Q: What surface of the target does this nanobody cover?

A: It covers a patch of helices, strands and connecting loops on a STAS/SEC14 domain-containing protein from Pontibacter, where hydrophobic side chains lie beside several glutamates. All the structures and outcomes here are computed predictions, and none has been checked by experiment.

Q: Here is the target sequence: MNVYKSVSLEVSTGESHRRLLLRCRAKLNSIEFREGVVEALQHAEAHQIKQWLLDLREIGELDEEEEEWLQRYLFPCLMSKLGTGNYVAMVLSNRCYRNMEEQSGSFGLESYNEMVIIKVFCHLVDAESWLDGKEASQAS

And here is the starting nanobody: QLQLVESGGGLVQAGGSMRLSCAASRNIEYNQVGWHRQAPGKQRELVAKIWGDATDYADSVKGRFTISRDNTKNTVYLQMNSLKVEDTAVYYCAAVSYFSLKVYWGQGTQVTVSS

The predicted pose of the binder on its target:
């Protein structure tokens, strides 16, 4: 199911309809990105979706401005509206993944509190498998 | 660019206490922030981390070290109690920016514990 679609960002649900898939394209447009994230959050709240798959392989990395916006908007909204047990899988290119790993090992590749668990991957199938394991343990 | 500046290091006797500060150039409330240390000839190791209200510690410092945050000052602290000679190291602050794919490191502050 398509939740939001633009040139730079596609937001959809997975086959189980219990996962949001965000696929970012090269030449990310800031307005489209923020609109897509807002739509994704609204859909997640309405359907109690607590699994997020962010496919960032095409863009490499976001600008610091988008990082700051996500920190100030996405995380507070996610925690306040969806509560505990939110899982975010981020899929990076091999280059970006290795850069993070070399800078800090697991410190840069994993982050968690009871509200949000973030894990970074360099292969889509590994991110999907990780989320599948959490789906089996969740009741919604 | 996020900048991190450590302070508070120095010389302290075994059994003493010390507080390190990591001042950030902007808000880091939702960044994972960690204290790492590197002793001479050793690999750098994570000693404590904080994200939101969640904290975690290396086994070697549990019960002795406490990480905390003051968001009004964009500062993360490491309170180190019951210091041992083995705690002697350069201590580095680090913060993760997951979406911009960067780990920011401070320049480090020396902590020396004398017997």
């Amino acid at each position: 199911m398509n939740v939001y679609k633009s040139v730079s960002l596609e937001v959809s649900t997975g086959e189980s309809h219990r996962r949001l898939l965000l696929r970012c394209r090269a030449k990310l447009n800031s307005i489209e990105f923020r609109e897509g994230v807002v739509e994704a959050l609204q859909h997640a709240e309405a359907h109690q979706i607590k699994q997020w798959l962010l496919d960032l392989r095409e863009i490499g990395e976001l600008d610091e401005e988008e990082e700051e916006w996500l920190q100030r908007y996405l995380f507070p909204c996610l925690m306040s509206k969806l509560g505990t047990g939110n899982y975010v899988a981020m899929v990076l290119s091999n280059r970006c993944y290795r850069n993070m790993e070399e800078q800090s090992g697991s410190f840069g590749l994993e982050s968690y509190n009871e509200m949000v668990i973030i894990k970074v991957f360099c292969h889509l199938v590994d991110a999907e498998s990780w989320l599948d394991g959490k789906e089996a343990s969740q009741a919604s | 660019q996020l900048q991190l500046v450590e302070s508070g290091g120095g010389l302290v006797q075994a059994g003493g206490s010390m507080r390190l500060s990591c001042a950030a150039s902007r808000n880091i409330e939702y960044n994972q922030v960690g204290w790492h240390r590197q002793a001479p000839g050793k690999q750098r190791e994570l000693v404590a981390k904080i994200w939101g209200d969640a904290t975690d510690y290396a086994d070697s410092v549990k019960g002795r070290f406490t990480i905390s945050r003051d968001n009004t000052k964009n500062t993360v602290y490491l309170q180190m109690n019951s210091l041992k000679v083995e705690d002697t190291a350069v201590y580095y602050c680090a913060a993760v920016s997951y979406f911009s794919l960067k780990v920011y490191w401070g320049q480090g502050t020396q902590v020396t514990v004398s017997s």

Numbering runs sequentially along each chain and follows no antibody scheme. In the binder's CDR3, Ser100 hydrogen-bonds to target Glu64 and, through its backbone, to Glu67. Does changing Ser100 to Lys strengthen or weaken the predicted complex?

A: It does neither, so the start remains the working design. Lysine forms a salt bridge with target Glu61, bonds to the Leu62 backbone and rests against Glu67, but both original hydrogen bonds go. The gains and losses probably cancel.

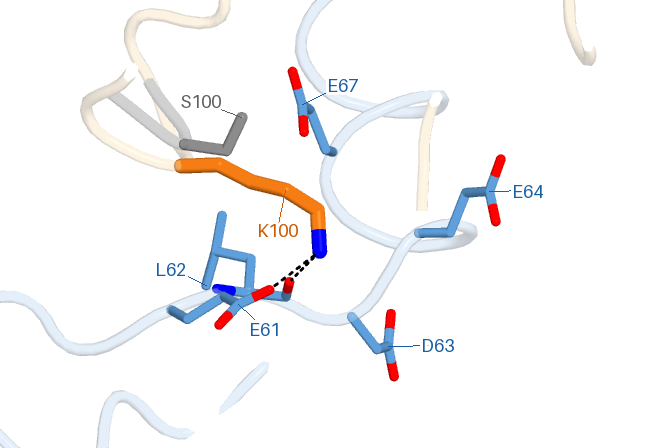
Binder Ser100 to Lys, with the old side chain gray, the new one orange, and target Glu61, Leu62, Glu64 and Glu67 in blue. Only one of the repeated predictions is pictured each time, with dashes for its possible hydrogen bonds; the text counts only contacts that most of the models share.

Q: Binder Gly34 in CDR1 grazes target Phe107, and Lys49 in CDR2 lies against it. Is a mutant with Gly34 to Leu and Lys49 to Ala expected to bind better?

A: No, it is predicted to bind far worse. Leu34 reaches target Ser104 and Ala49 still meets Phe107, but binder His36 loses Phe107, while binder Gln32 loses its bond to the target's Glu110 backbone and its packing against Ser111. Added bulk at 34 or lost bulk at 49 may disturb the fit around Phe107.

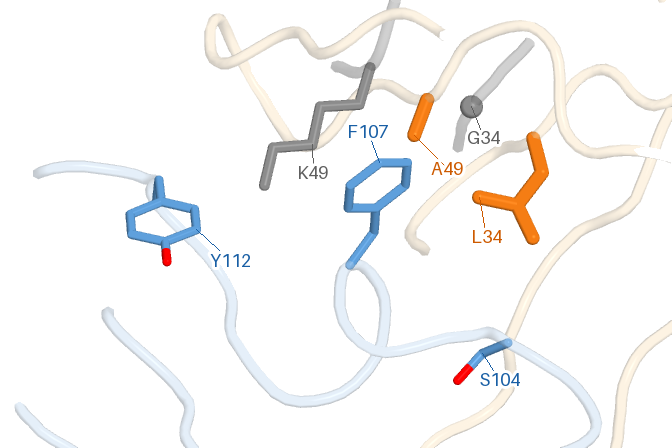
Binder Lys49 to Ala and Gly34 to Leu, with target Ser104, Phe107 and Tyr112.

Q: Val96 in the binder's CDR3 sits against target Phe107 and Gly108. Is predicted binding gained or reduced with Val96 to Gly?

A: Reduced, so valine stays. Glycine hardly reaches Phe107, binder Leu46 loses that ring too, and binder Phe99 parts from target Glu67. Valine probably both fills space and steadies the loop, which flexible glycine would do poorly.

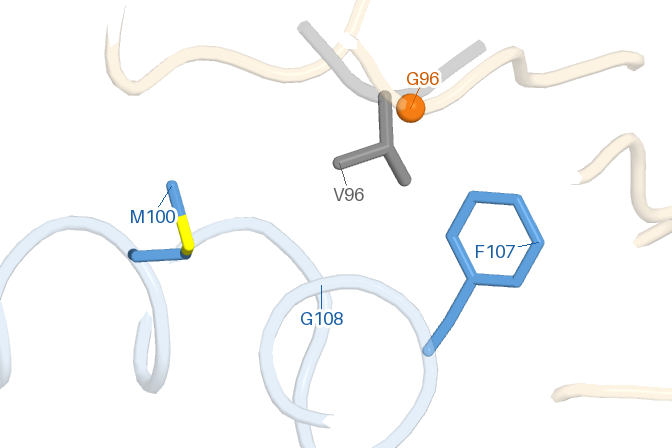
Binder Val96 to Gly, with target Met100, Phe107 and Gly108.

Q: Binder Gln32 in CDR1 hydrogen-bonds to target Ser111 and the backbones of Phe107 and Glu110, while binder Ser100 bonds to target Glu64 and Glu67. How do Gln32 to Arg and Ser100 to Tyr look for binding?

A: Poor; predicted binding deteriorates sharply, and neither is kept. Arginine retains glutamine's contacts. Tyrosine lies along target Leu62, Asp63, Glu64 and Glu67 without serine's hydrogen bonds, and binder Phe99 loses target Met90. The lost bonds may matter, though arginine's size and charge could also be responsible.

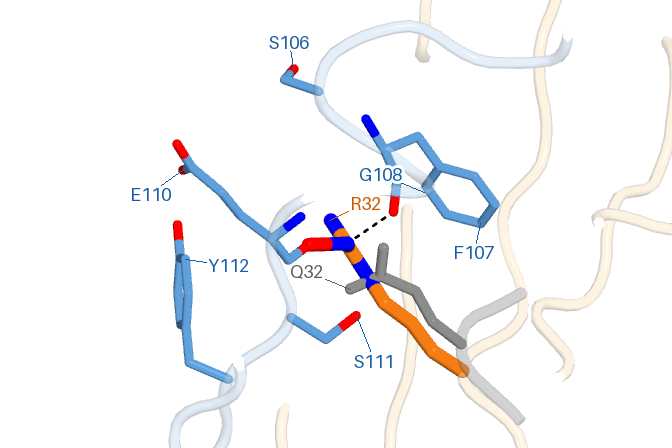
Binder Gln32 to Arg, with target Phe107, Glu110 and Ser111.

Q: Binder Arg26 in CDR1 makes a salt bridge with target Glu64 and touches Glu68, and Gly52 in CDR2 just brushes target Asn113. In what direction, if any, would Arg26 to Ser and Gly52 to Asn move binding?

A: Predicted binding stays put, and so does the working design. Ser26 has no lasting contact, and Asn52 only skims target Met79 and Asn113. The salt bridge seems dispensable, perhaps because water competes for those charges, although the second change could mask a cost.

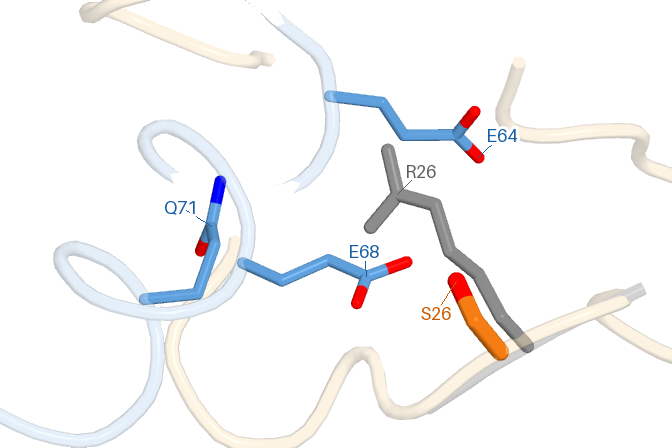
Binder Arg26 to Ser, with target Glu64, Glu68 and Gln71.

Q: Binder Tyr98 in CDR3 nestles against target Met90, Ser111, Ile118 and Val120, and binder Gly34 grazes target Phe107. Do Gly34 to Met and Tyr98 to Lys loosen the binder's hold?

A: Yes, the modelled hold is reduced. Met34 reaches target Ser104. Lys98 gains a salt bridge with target Glu110 and a backbone hydrogen bond to Glu67, but gives up tyrosine's packing. A charge probably suits that largely hydrophobic patch poorly, and bulk at 34 is again a suspect.

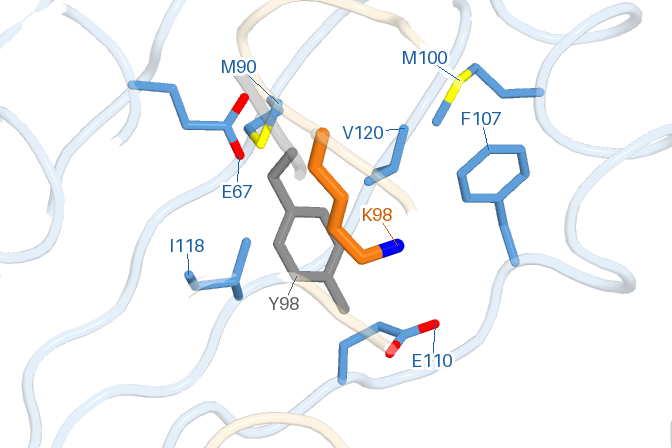
Binder Tyr98 to Lys, with target Glu67, Met90, Glu110, Ile118 and Val120.

Q: Binder Tyr30 in CDR1 covers target Gln71, Phe75, Pro76 and Met79, while Ala95 in CDR3 scarcely meets target Phe107. Do Tyr30 to Phe and Ala95 to Val strengthen or weaken the complex?

A: Neither, by the prediction, and they are not carried forward. Phe30 covers the same residues and adds a backbone hydrogen bond to Gln71, while Val95 remains marginal. This suggests that the ring at 30 can do its job without the hydroxyl.

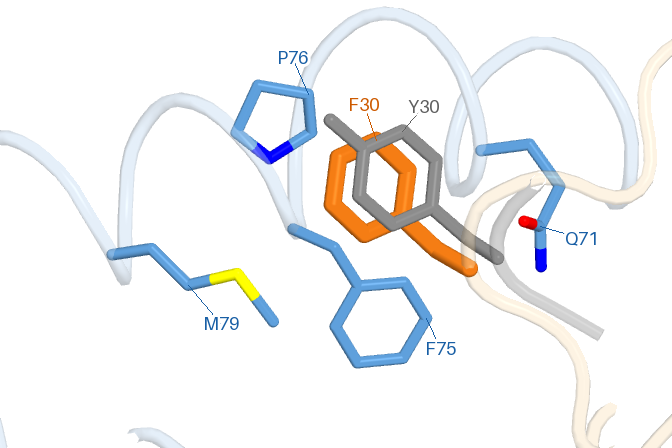
Binder Tyr30 to Phe, with target Gln71, Phe75, Pro76 and Met79.

Q: Leu101 in the binder's CDR3 touches target Leu92 and Cys96. Does Leu101 to Gln make it bind better?

A: Yes, predicted binding goes up, and this mutant becomes the working design. Glutamine touches the same residues, and binder Val103 loses its packing against target Phe107, so the contacts do not explain the gain. An amide may suit the nearby target backbone better than a purely hydrophobic tip.

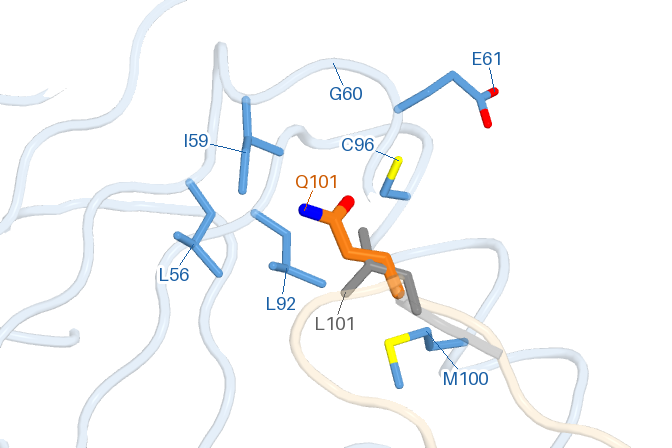
Binder Leu101 to Gln, with target Leu56, Ile59, Leu92 and Cys96.

Q: Binder Trp51 in CDR2 spans target Phe75, Ser111, Tyr112, Asn113, Val116 and Ile118, and Tyr104 in CDR3 hydrogen-bonds to target Glu64. Is binding gained or reduced with Trp51 to Phe and Tyr104 to His?

A: Gained, in the prediction, and both join the working design. Phe51 trades Phe75 for target Met79 and adds a backbone hydrogen bond to Asn113, while His104 makes no stable contact. Binder Phe99 leaves target Glu67 and reaches Phe33 and Leu56. The smaller rings may let the binder settle more closely, but neither change can be credited alone.

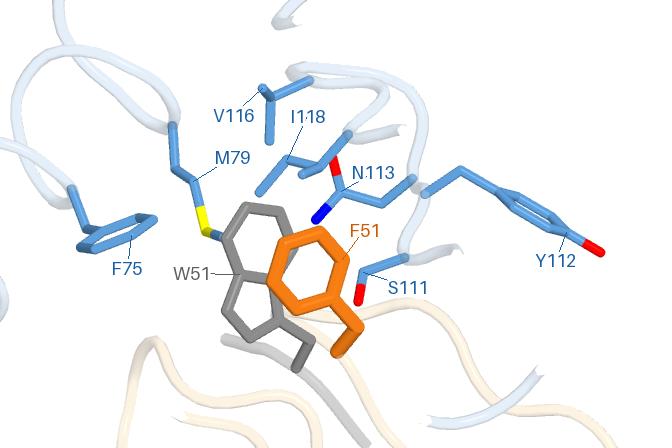
Binder Trp51 to Phe, with target Phe75, Met79, Tyr112, Asn113 and Ile118.

Q: Binder Tyr98 now hydrogen-bonds to target Ser111 besides packing against the strands. Binder Gln101 touches target Leu92 and Cys96 and now bonds to the Leu56 backbone. How do Tyr98 to Met and Gln101 to Val look?

A: Poor; computed binding falls, so both are dropped. Met98 meets target Phe75, Met90 and Ile118 and bonds through its backbone to Glu67, while Val101 meets target Leu92 and Met100. The bonds to Ser111 and Leu56 vanish, suggesting that hydrophobic contact alone falls short at one or both positions.

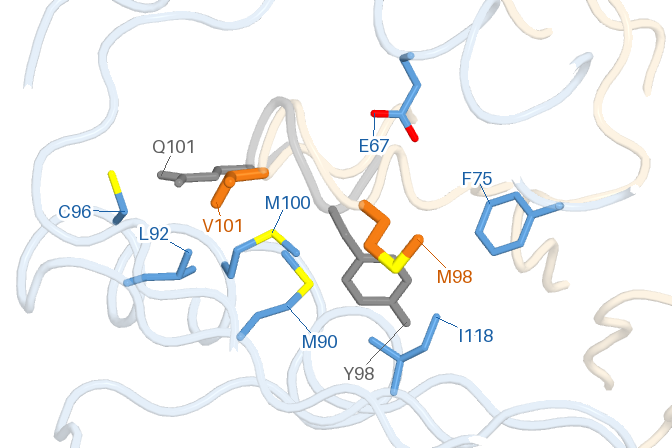
Binder Tyr98 to Met and Gln101 to Val, with target Phe75, Met90, Leu92, Met100 and Ile118.

Q: Binder Phe51 lies across target Met79, Ser111, Tyr112, Asn113, Val116 and Ile118, and its neighbour Gly52 brushes Met79 and Asn113. Which way, if any, would Phe51 to Gly and Gly52 to Tyr move predicted binding?

A: Downward. Gly51 only grazes Tyr112, Tyr52 rests on Met79, and binder Phe99 loses target Phe33 and Leu56. A ring one position along apparently cannot fill the space that Phe51 leaves.

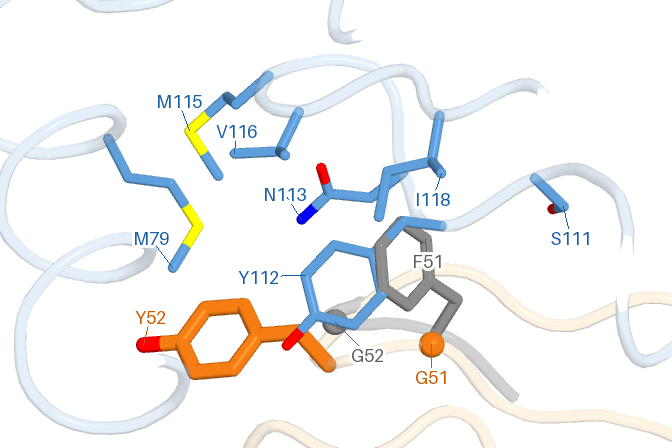
Binder Phe51 to Gly and Gly52 to Tyr, with target Met79, Tyr112, Asn113, Val116 and Ile118.

Q: Ser97 in the binder's CDR3 leans on target Glu67. Does Ser97 to Ala reduce the hold?

A: No, the predicted hold is essentially unaffected, and serine stays. Alanine keeps only a faint touch with Glu67, so serine's hydroxyl probably contributes little.

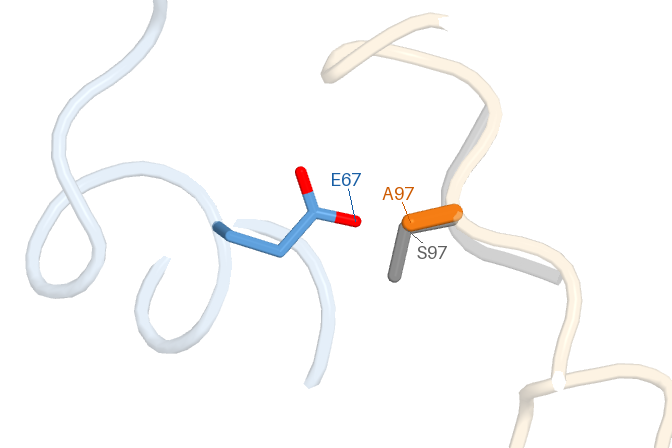
Binder Ser97 to Ala, with target Glu67.

Q: While Ser97 leans on target Glu67, binder Phe99 in the same loop sits among target Phe33, Leu54, Leu56, Leu62, Leu70, Leu74 and Met90. Do Ser97 to Lys and Phe99 to Tyr strengthen or weaken the complex?

A: They are predicted to weaken it, despite a salt bridge from Lys97 to target Glu64. Tyr99 picks up target Glu67 and Phe75 but loses Phe33, Leu54, Leu56 and Leu74. Burying a hydroxyl in such an oily pocket is probably costly, though the lysine may share the blame.

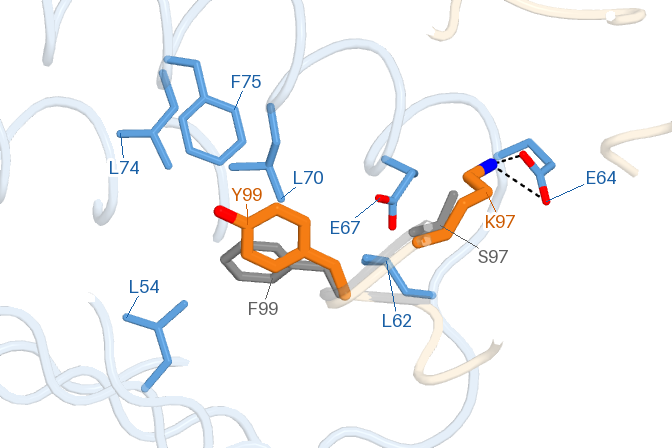
Binder Phe99 to Tyr and Ser97 to Lys, with target Leu54, Leu62, Glu64, Glu67, Leu70 and Leu74.

Q: Binder Phe51 and Tyr98 both touch target Ser111 and Ile118, the former also reaching Val116 and the latter Met90 and Val120. Do Phe51 to Met and Tyr98 to Val improve binding?

A: No, this mutant is expected to bind worse. Met51 keeps Ser111 and gains target Phe75, but loses Val116 and Ile118. Val98 keeps Met90 and Ile118 and gains target Met100, but loses Ser111 and Val120. Flat rings probably cover these strands better, though the two changes cannot be separated.

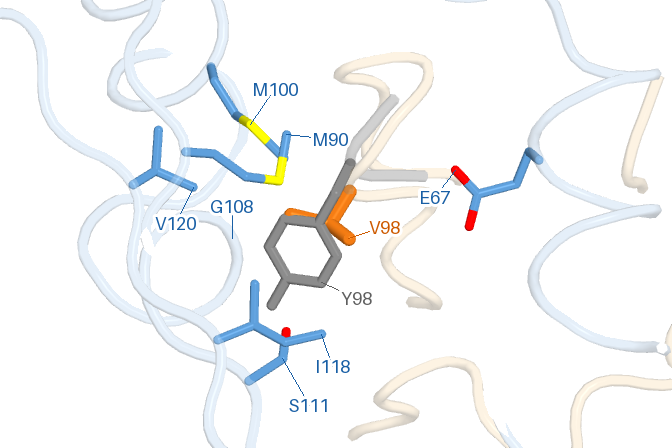
Binder Tyr98 to Val, with target Met90, Met100, Ser111, Ile118 and Val120.

Q: Binder Gly52 skims target Met79 and Asn113, and binder Ser100 now makes only a backbone hydrogen bond to target Glu67. Is binding gained or reduced with Gly52 to Ile and Ser100 to Gln?

A: Gained, according to the prediction, and both are kept. Ile52 packs against Met79. Gln100 retains the Glu67 bond and adds hydrogen bonds to target Glu64 and the Leu62 backbone. Binder Asn27 and Tyr30 also reach target Arg72, and binder Asp53 bonds to Asn113 as Phe51 loses its own bond there. The hydrophobic contact, the longer polar side chain or both could explain the gain.

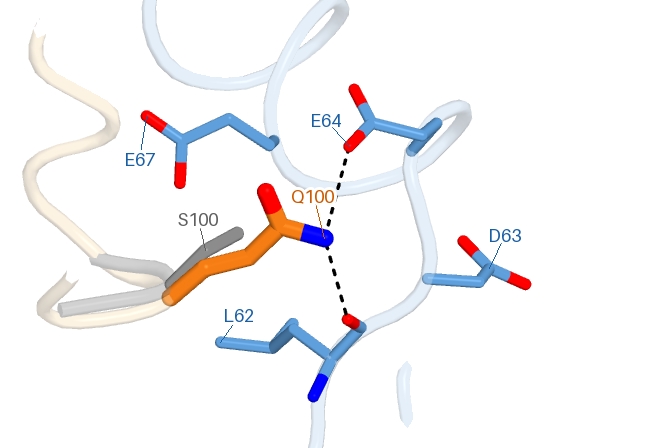
Binder Ser100 to Gln, with target Leu62, Asp63, Glu64 and Glu67.

Q: Which design is best overall?

A: The one combining Trp51 to Phe, Gly52 to Ile, Ser100 to Gln, Leu101 to Gln and Tyr104 to His. It is predicted to bind far better than the start, and its interface is modelled with confidence.

Its sequence is: QLQLVESGGGLVQAGGSMRLSCAASRNIEYNQVGWHRQAPGKQRELVAKIFIDATDYADSVKGRFTISRDNTKNTVYLQMNSLKVEDTAVYYCAAVSYFQQKVHWGQGTQVTVSS

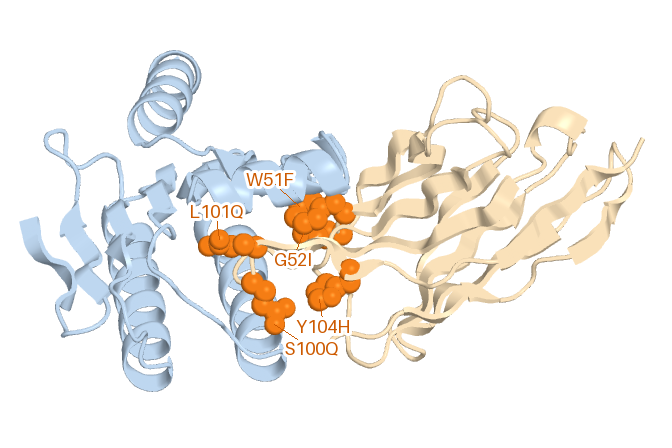
The whole final complex, with the target pale blue, the binder pale orange and the side chains that differ from the start as orange spheres.

Q: What does this target want from a binder?

A: The predictions favor a hydrophobic centre with neutral hydrogen-bonding groups around it. Binder Phe99 occupies the target's leucine-rich pocket, Tyr98 and Phe51 cover the strands around target Ser111 and Ile118, and binder Val96 and Gln32 hold target Phe107. Glutamine is favored at binder position 101, near the target's Leu56 backbone, as is the pairing of Gln100 with Ile52. Of these preferences, only Val96 and Gln101 rest on single changes.

Binder positions 26, 30 and 97 appear to tolerate serine, phenylalanine and alanine respectively. The predictions argue against glycine at 96 and, through paired changes, against removing the rings at 51 and 98, adding a hydroxyl at 99 or putting bulk at 34. Although the target offers several glutamates, no mutant with a new lysine salt bridge improves predicted binding, so close fit and well-placed hydrogen bonds appear to matter more than added charge.